User: Which surface of this hydrogenase maturation protease, from an Acidimicrobiia bacterium, does the 85-residue minibinder cover?

Target: MGETAVVCVGNPARSDDGVGSLIAEELSRSPVPVPVHRCNGEPGELLDLWRHLDRVILVDAVVTGRSEPGTVHVLHAGSEPLPVVSHASSHGIGVPESIELARSLQQLPGDVRLVGIEAGSLEAGTELTPAVRAAIPDAVAQILAEIEDA

Starting binder: NASREAYEEIVEYARERLEDEGFIERVREEVAEELGEEGADLFERYVRRRKLRGLVELFRKSKSPEARALLFFIIRILLLVKKNQ

The predicted pose of the binder on its target:
């Protein structure tokens, strides 16, 4: 396995869209054998972060409408587009769109994984909903599995 | 350098903990208390076979704070060992 990194995406000022920042903080409390980056979701920054990686593990709030808030999804987008997944991040271009942009530019890592946490609220504010806050340990454990998985 | 040496010590500690039969048995007992002998047998198999994904599945199924803390610790140290083989 070549280079792998985790990229935690989110906006801490938008309720559950801040979950990626808290997950990054939790990951920093102990050694993790790969780099962990924070990102607000801006496409250029994402492309720069992942351009030389073999695997990128993206962590972000998602809104699918099909699962309870706090549900932890694992989605793969290497050679194929992500399935129908609504992004929960900033207005405009989200993570799925940034993935497709990178694919069209041949700058997408061959192995792209999204650990998505179903959001309950994206209203202005810094507080996570209880369900999303409670999901953080499960999301962190899942990220560790994705770092290891061949 | 000092950062690399500290990291290597943590990896070696992780290896020693995974080989510590008393510690592994303690984790097995906590899993058995919550998830029964079936769960404990899965835990033991996943640790022996170095199956991180299986341990994460057990962790996510567990509701006991004690079992979750021990399982999470196992997950973290197993990842370090596997990535530094």
């Amino acid at each position: 396995m070549g280079e792998t990194a985790v990229v935690c995406v989110g906006n801490p000022a938008r309720s559950d869209d801040g979950v990626g920042s808290l997950i990054a903080e939790e990951l920093s409390r102990s050694p993790v054998p790969v780099p962990v980056h924070r990102c607000n979701g801006e496409p250029g920054e994402l492309l720069d972060l992942w351009r030389h990686l073999d695997r990128v593990i993206l962590v972000d709030a998602v809104v699918t409408g099909r699962s309870e808030p706090g549900t932890v999804h694992v989605l793969h987008a290497g050679s194929e587009p992500l399935p129908v997944v609504s992004h929960a991040s900033s207005h405009g271009i989200g993570v799925p769109e940034s993935i497709e942009l990178a694919r069209s530019l041949q700058q997408l890592p061959g192995d792209v994984r999204l650990v998505g946490i179903e959001a309950g609220s994206l209203e202005a504010g810094t507080e996570l909903t209880p369900a999303v806050r409670a999901a953080i340990p499960d999301a962190v454990a899942q990220i560790l599995a994705e770092i290891e998985d061949a | 350098n000092a950062s690399r040496e500290a990291y290597e010590e943590i990896v070696e500690y992780a290896r020693e903990r995974l080989e510590d039969e008393g510690f592994i048995e303690r984790v097995r007992e906590e899993v058995a208390e919550e998830l029964g002998e079936e769960g404990a047998d899965l835990f033991e198999r996943y640790v022996r076979r170095r199956k991180l994904r299986g341990l994460v599945e057990l962790f996510r199924k567990s509701k006991s704070p004690e079992a979750r803390a021990l399982l999470f610790f196992i997950i973290r140290i197993l990842l370090l060992v596997k990535k530094n083989q």

Model: It covers the target's last helix, from Pro137 to Ile147, the following Glu148, and a neighboring loop around Pro31 and Pro33, mainly using its own fourth and fifth helices. All structures and binding effects here are a model's predictions, not measurements.

User: With the starting binder as the baseline, what does Arg53→Tyr/Val56→Gln/Leu79→Val do?

Model: It is predicted to destabilize the complex greatly. In the baseline, Arg53 pairs with target Asp149, Val56 lies against the target helix, and Leu79 touches target Pro33, Leu144, Ile147 and Glu148. The mutant has no reliable pose, so its contacts are unknown and no one replacement can be blamed.

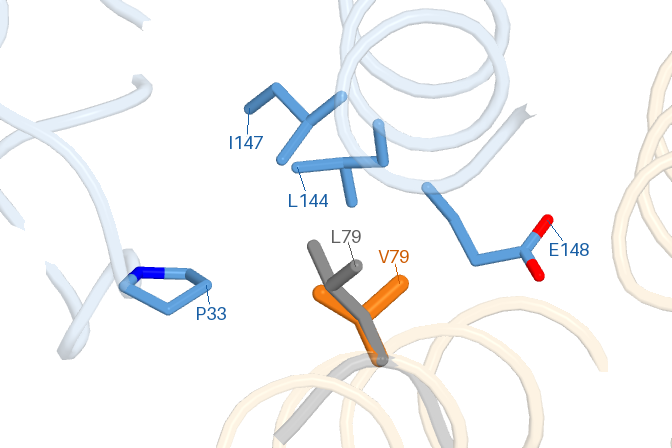
Leu79→Val on the baseline's pose, with the old side chain gray, the new one orange, and target Pro33, Leu144, Ile147 and Glu148 blue. Each close-up shows one of several predicted models, with close polar atoms joined by dashes; some don't hold up in repeat predictions, and the text doesn't count them.

User: What about Ile10→His/Arg60→Tyr/Lys83→Arg?

Model: Predicted binding is much weaker, and the binder cannot be placed with confidence. Ile10 normally meets target Pro31, Arg60 hydrogen-bonds to target Gln142, and Lys83 to the backbone of target Ile147. Histidine's polarity or tyrosine's shape could interfere.

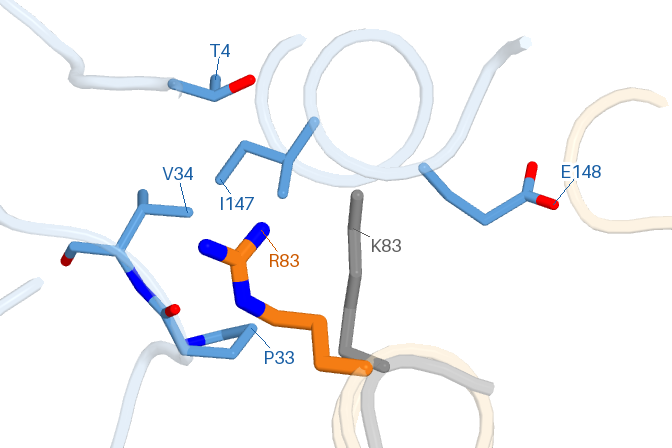
Lys83→Arg on the baseline's pose, near target Pro33, Val34 and Ile147.

User: And Phe59→Tyr/Arg60→Asn/Leu79→Ala?

Model: This mutant ranks far lower, with no dependable pose. It adds a hydroxyl to the ring resting on target Pro137 and Ala141, shortens the side chain reaching target Gln142, and trims away most of Leu79. Any of these might matter.

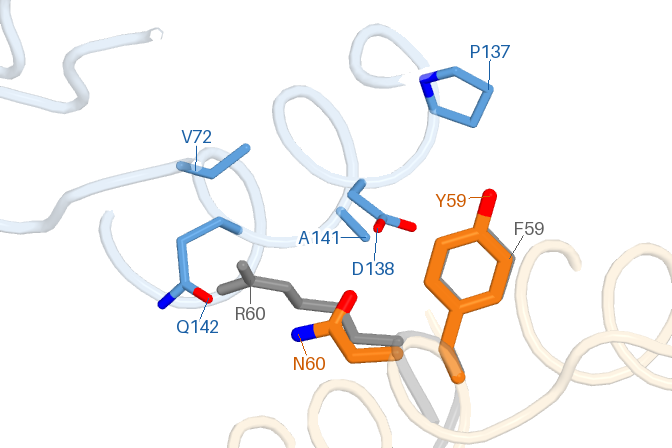
Phe59→Tyr/Arg60→Asn on the baseline's pose, by target Pro137, Ala141 and Gln142.

User: How does Tyr7→Gly/Ile75→Lys fare?

Model: It brings a large predicted loss, leaving the placement uncertain. Tyr7 covers target Pro31 and Ile75 meets target Leu144. Glycine removes a ring and tends to loosen helices, while lysine puts a charge at a hydrophobic contact.

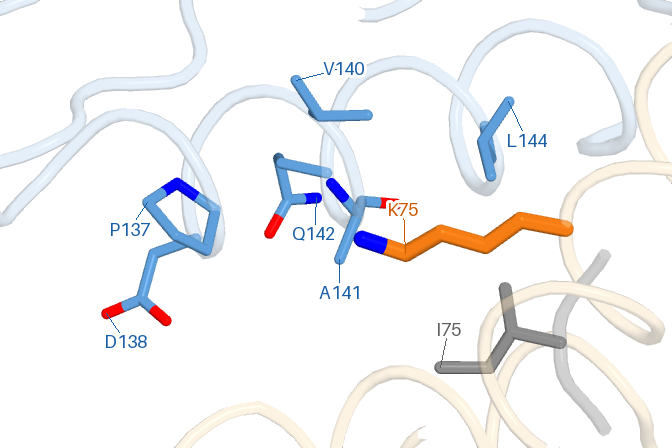
Ile75→Lys on the baseline's pose, near target Ala141 and Leu144.

User: What happens with Asn1→Ser/Lys83→Phe?

Model: Predicted binding is stronger, and this mutant becomes the baseline. Phe83 gives up lysine's hydrogen bond to the backbone of target Ile147, but still touches that residue and target Pro33, and adds target Val34. A ring plausibly suits this nonpolar patch. Binder position 1 makes no lasting contact either way, though its contribution is not tested separately.

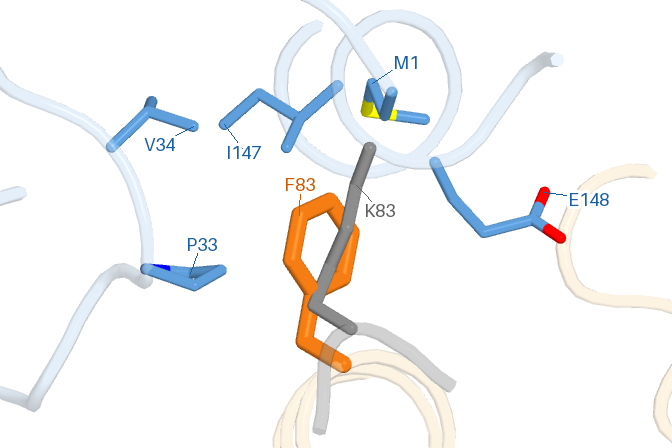
Lys83→Phe beside target Pro33, Val34 and Ile147.

User: What does Phe59→Leu do?

Model: Predicted binding is sharply reduced, and no convincing pose remains. Leucine is also hydrophobic, so the inference is that target Pro137 and Ala141 need the broad, flat face of phenylalanine.

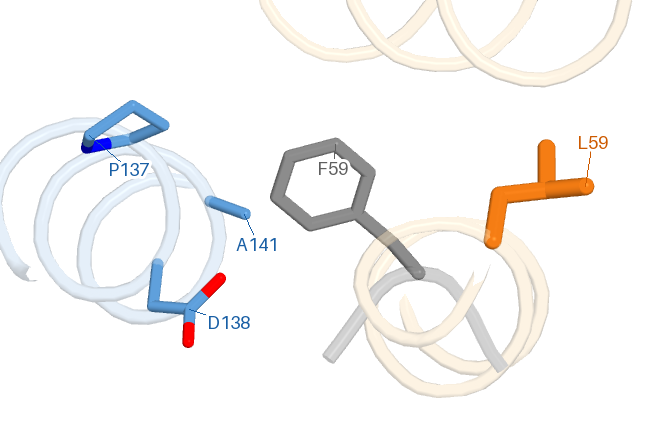
Phe59→Leu on the baseline's pose, by target Pro137, Asp138 and Ala141.

User: And Phe59→Trp/Arg60→Asn/Arg76→Ala?

Model: The mutant ranks far lower and has no trustworthy pose. The baseline's Arg60 hydrogen-bonds to target Gln142 and the Val72 backbone, and its Arg76 to target Ser30. Shorter side chains may not reach those partners, and tryptophan may be too bulky against target Pro137.

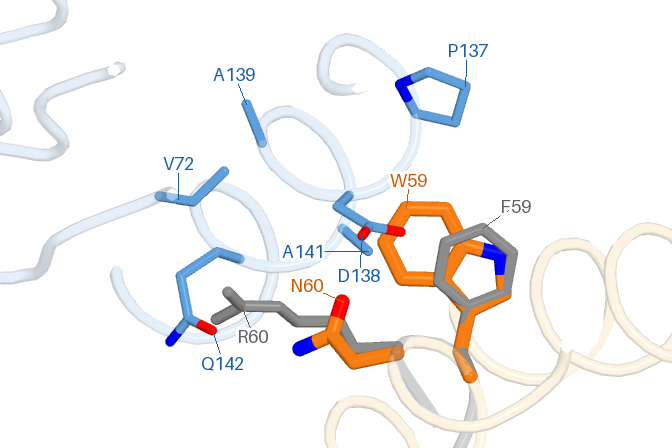
Arg60→Asn/Phe59→Trp on the baseline's pose, near target Val72, Pro137 and Gln142.

User: What comes of Tyr7→Arg/Leu52→Ser/Arg68→Trp?

Model: A large predicted loss, again without a clear placement. Tryptophan cannot keep Arg68's salt bridge to target Asp138, and polar side chains replace those lying against target Pro31 and Glu148. Their separate costs are unknown.

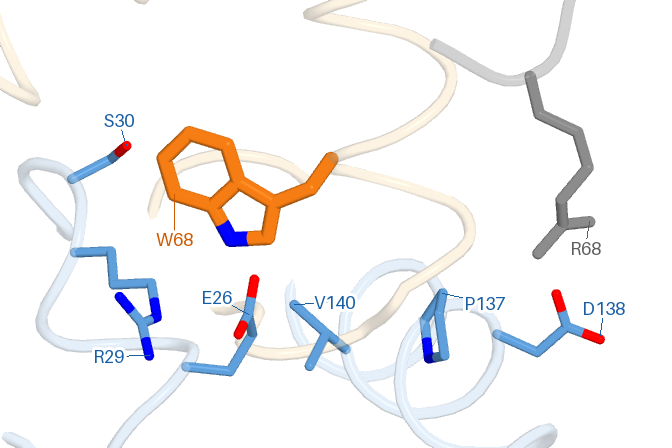
Arg68→Trp on the baseline's pose, near target Pro137, Asp138 and Val140.

User: How about Leu52→Val?

Model: It is predicted to stabilize the complex and is carried forward. Valine still touches target Glu148, while the binder's neighboring Arg53 gains hydrogen bonds to Glu148 and the backbone of target Ala145. Arg76 loses its hydrogen bond to target Ser30. The shorter side chain perhaps lets the fourth helix settle closer.

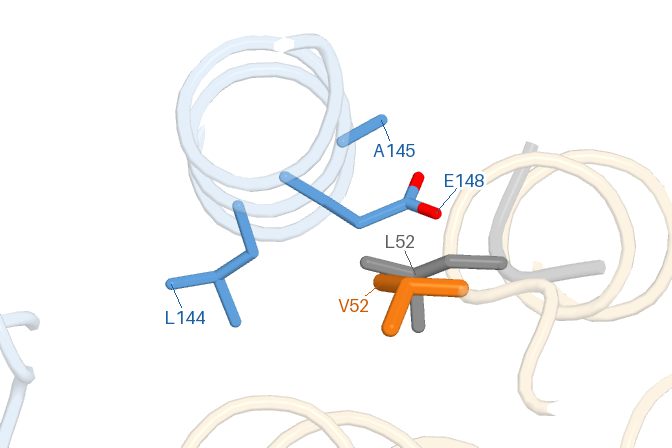
Leu52→Val beside target Leu144, Ala145 and Glu148.

User: What does Tyr7→Met/Arg50→Ala give?

Model: Predicted binding is weaker. Methionine only grazes target Pro31, where tyrosine sat against it. Binder position 50 hardly reaches target Glu148 with either side chain, so the missing ring is the more visible explanation, though unproven.

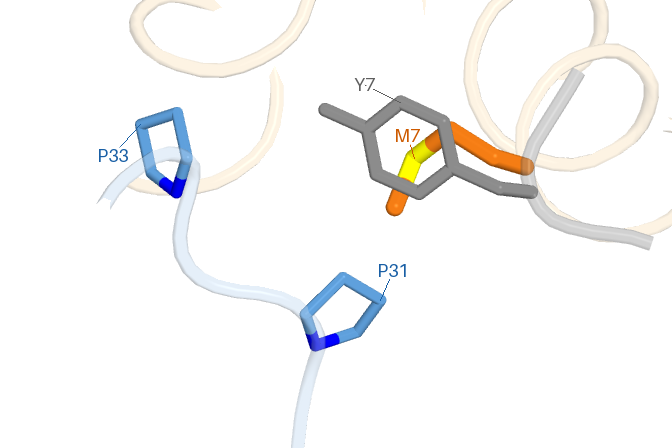
Tyr7→Met near target Pro31 and Pro33.

User: And Tyr7→Met/Lys51→Ser/Val56→Ala?

Model: This one ranks far lower. Ala56 keeps target Ala141 but loses Ala145, and the binder's Arg53 loses its hydrogen bond to that residue's backbone. Binder positions 7 and 51 make only glancing contacts before and after. The contacts do not show which replacement costs most.

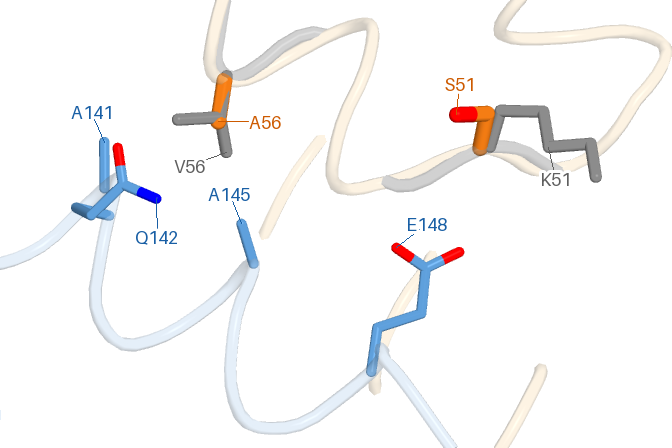
Val56→Ala/Lys51→Ser near target Ala141, Ala145 and Glu148.

User: What about Val27→Thr/Val56→Ala/Phe72→Met?

Model: Predicted binding is improved, making this the baseline. Met72 keeps target Val140 and Ala141 but leaves Leu144, Ala56 again touches only Ala141, and Thr27 stays off the interface. The binder's Arg76 gains contact with target Leu27. Slimmer side chains may fit better together, but none earns individual credit. Alanine at 56 is evidently tolerated in this combination.

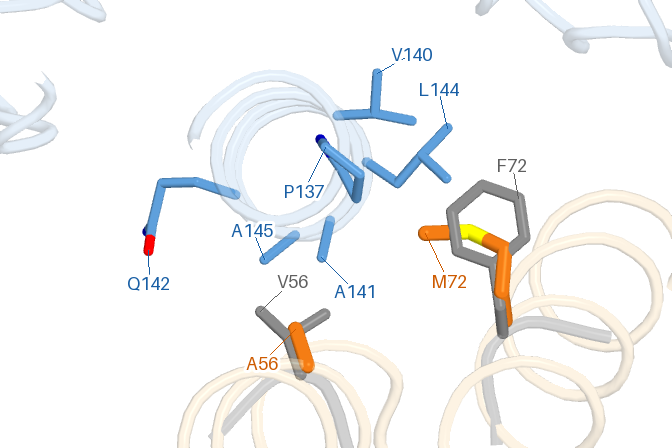
Phe72→Met/Val56→Ala by target Val140, Ala141, Leu144 and Ala145.

User: How does Leu79→Ile compare?

Model: It gives a predicted loss. Isoleucine keeps target Pro33, Leu144 and Glu148 but misses Ile147, and the backbones of binder Val52 and Arg53 lose their hydrogen bonds to Glu148. Branching nearer the backbone seems to fit this site less well.

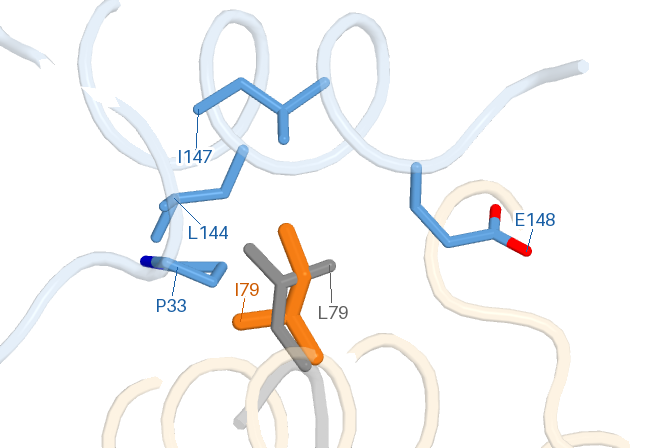
Leu79→Ile among target Pro33, Leu144, Ile147 and Glu148.

User: What does Val52→Leu do here?

Model: Predicted binding is reduced. Leucine adds contact with target Ala145, and binder Phe59 picks up target Asp138, but the backbone hydrogen bonds from binder positions 52 and 53 to target Glu148 disappear. As in the earlier comparison, valine seems to allow a closer approach.

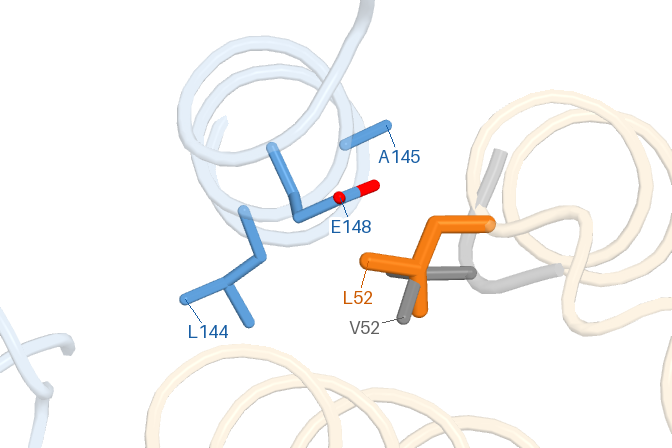
Val52→Leu near target Leu144, Ala145 and Glu148.

User: And Met72→Tyr?

Model: It is predicted to destabilize the complex considerably. Tyrosine keeps target Val140 but loses Ala141. The binder's Arg76 shifts from target Glu26 and Leu27 to Pro31 and Leu144, and its Val52 loses the hydrogen bond to target Glu148. Earlier baselines accommodate phenylalanine here, so the added hydroxyl may be the difficulty, or a ring may suit this baseline less.

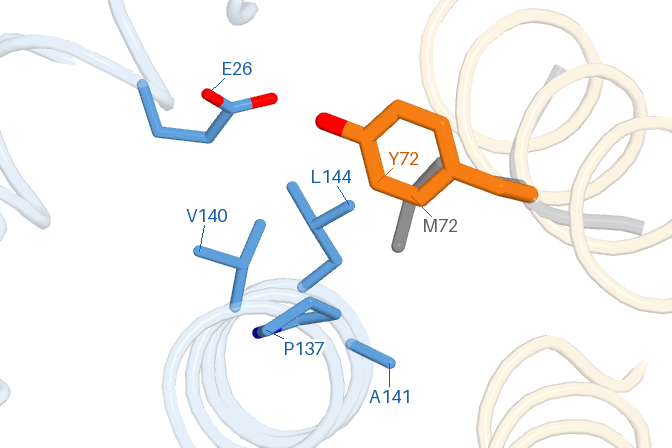
Met72→Tyr near target Glu26, Val140 and Ala141.

User: What happens with Arg53→Ala/Phe59→Lys/Lys82→Glu?

Model: Predicted binding is far weaker, with no credible pose. In the baseline, Arg53 forms a salt bridge with target Glu146, despite lying near target Arg113, and Lys82 forms one with Glu148. The mutant removes the first charge, reverses the second, and puts lysine against nonpolar target Pro137 and Ala141.

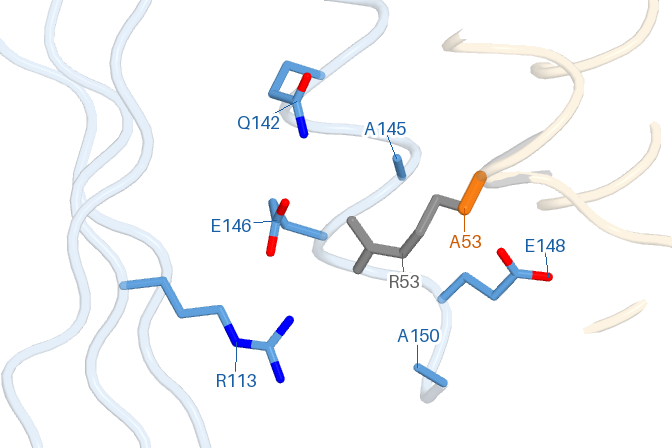
Arg53→Ala on the baseline's pose, near target Arg113, Ala145 and Glu146.

User: What about Arg50→Val/Leu79→Phe?

Model: The mutant ranks far lower, and its placement is unresolved. Arg50 only brushes target Glu148, whereas Leu79 nestles among target Pro33, Leu144, Ile147 and Glu148. Crowding by the ring is a plausible cause, but it is not isolated.

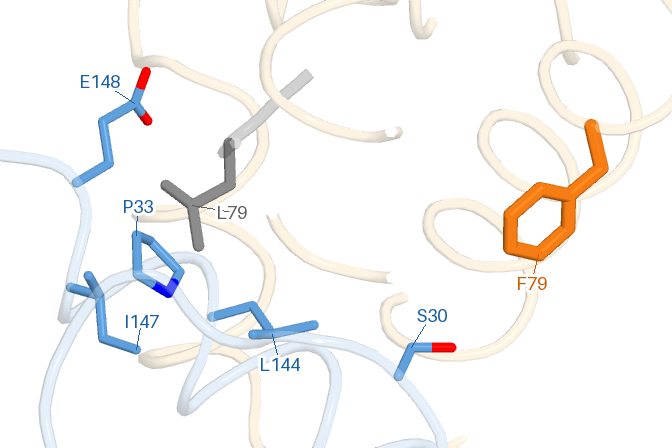
Leu79→Phe on the baseline's pose, among target Pro33, Leu144 and Ile147.

User: Which design is best overall, and what does this target want?

Model: The best carries Asn1→Ser/Val27→Thr/Leu52→Val/Val56→Ala/Phe72→Met/Lys83→Phe. It ranks far higher than the start, with a confidently predicted interface.

Final binder: SASREAYEEIVEYARERLEDEGFIERTREEVAEELGEEGADLFERYVRRRKVRGLAELFRKSKSPEARALLMFIIRILLLVKFNQ

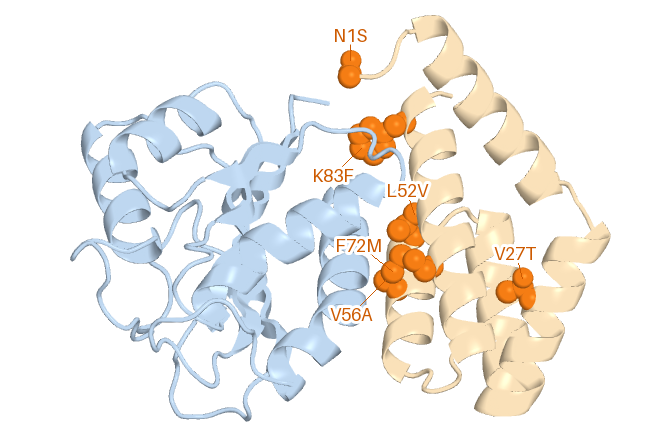
The final complex, with the target pale blue, the binder pale orange, and side chains that differ from the start as orange spheres.

The predictions favor a closely fitted hydrophobic center: binder Phe59 on target Pro137 and Ala141, Leu79 between target Pro33 and Leu144, and compact Val52 beside target Glu148. These preferences have support from single replacements. Phe83 on target Pro33, Val34 and Ile147, and Ala56 with Met72 at target Ala141, are favored only as parts of combinations. Binder Ile10 and Leu80 cover target Pro31, and Ile75 meets target Leu144.

Around this center, the modelled interface pairs binder Arg53, Arg68 and Lys82 with target Glu146, Asp138 and Glu148, respectively. Binder Arg60 hydrogen-bonds to target Gln142, and Arg76 to the target backbone at Glu26, Leu27 and Ser30. None of these is tested alone.

The predictions argue against leucine at binder positions 52 and 59, isoleucine at 79 and tyrosine at 72. More tentatively, they discourage removing the basic side chains or putting charges into the hydrophobic center.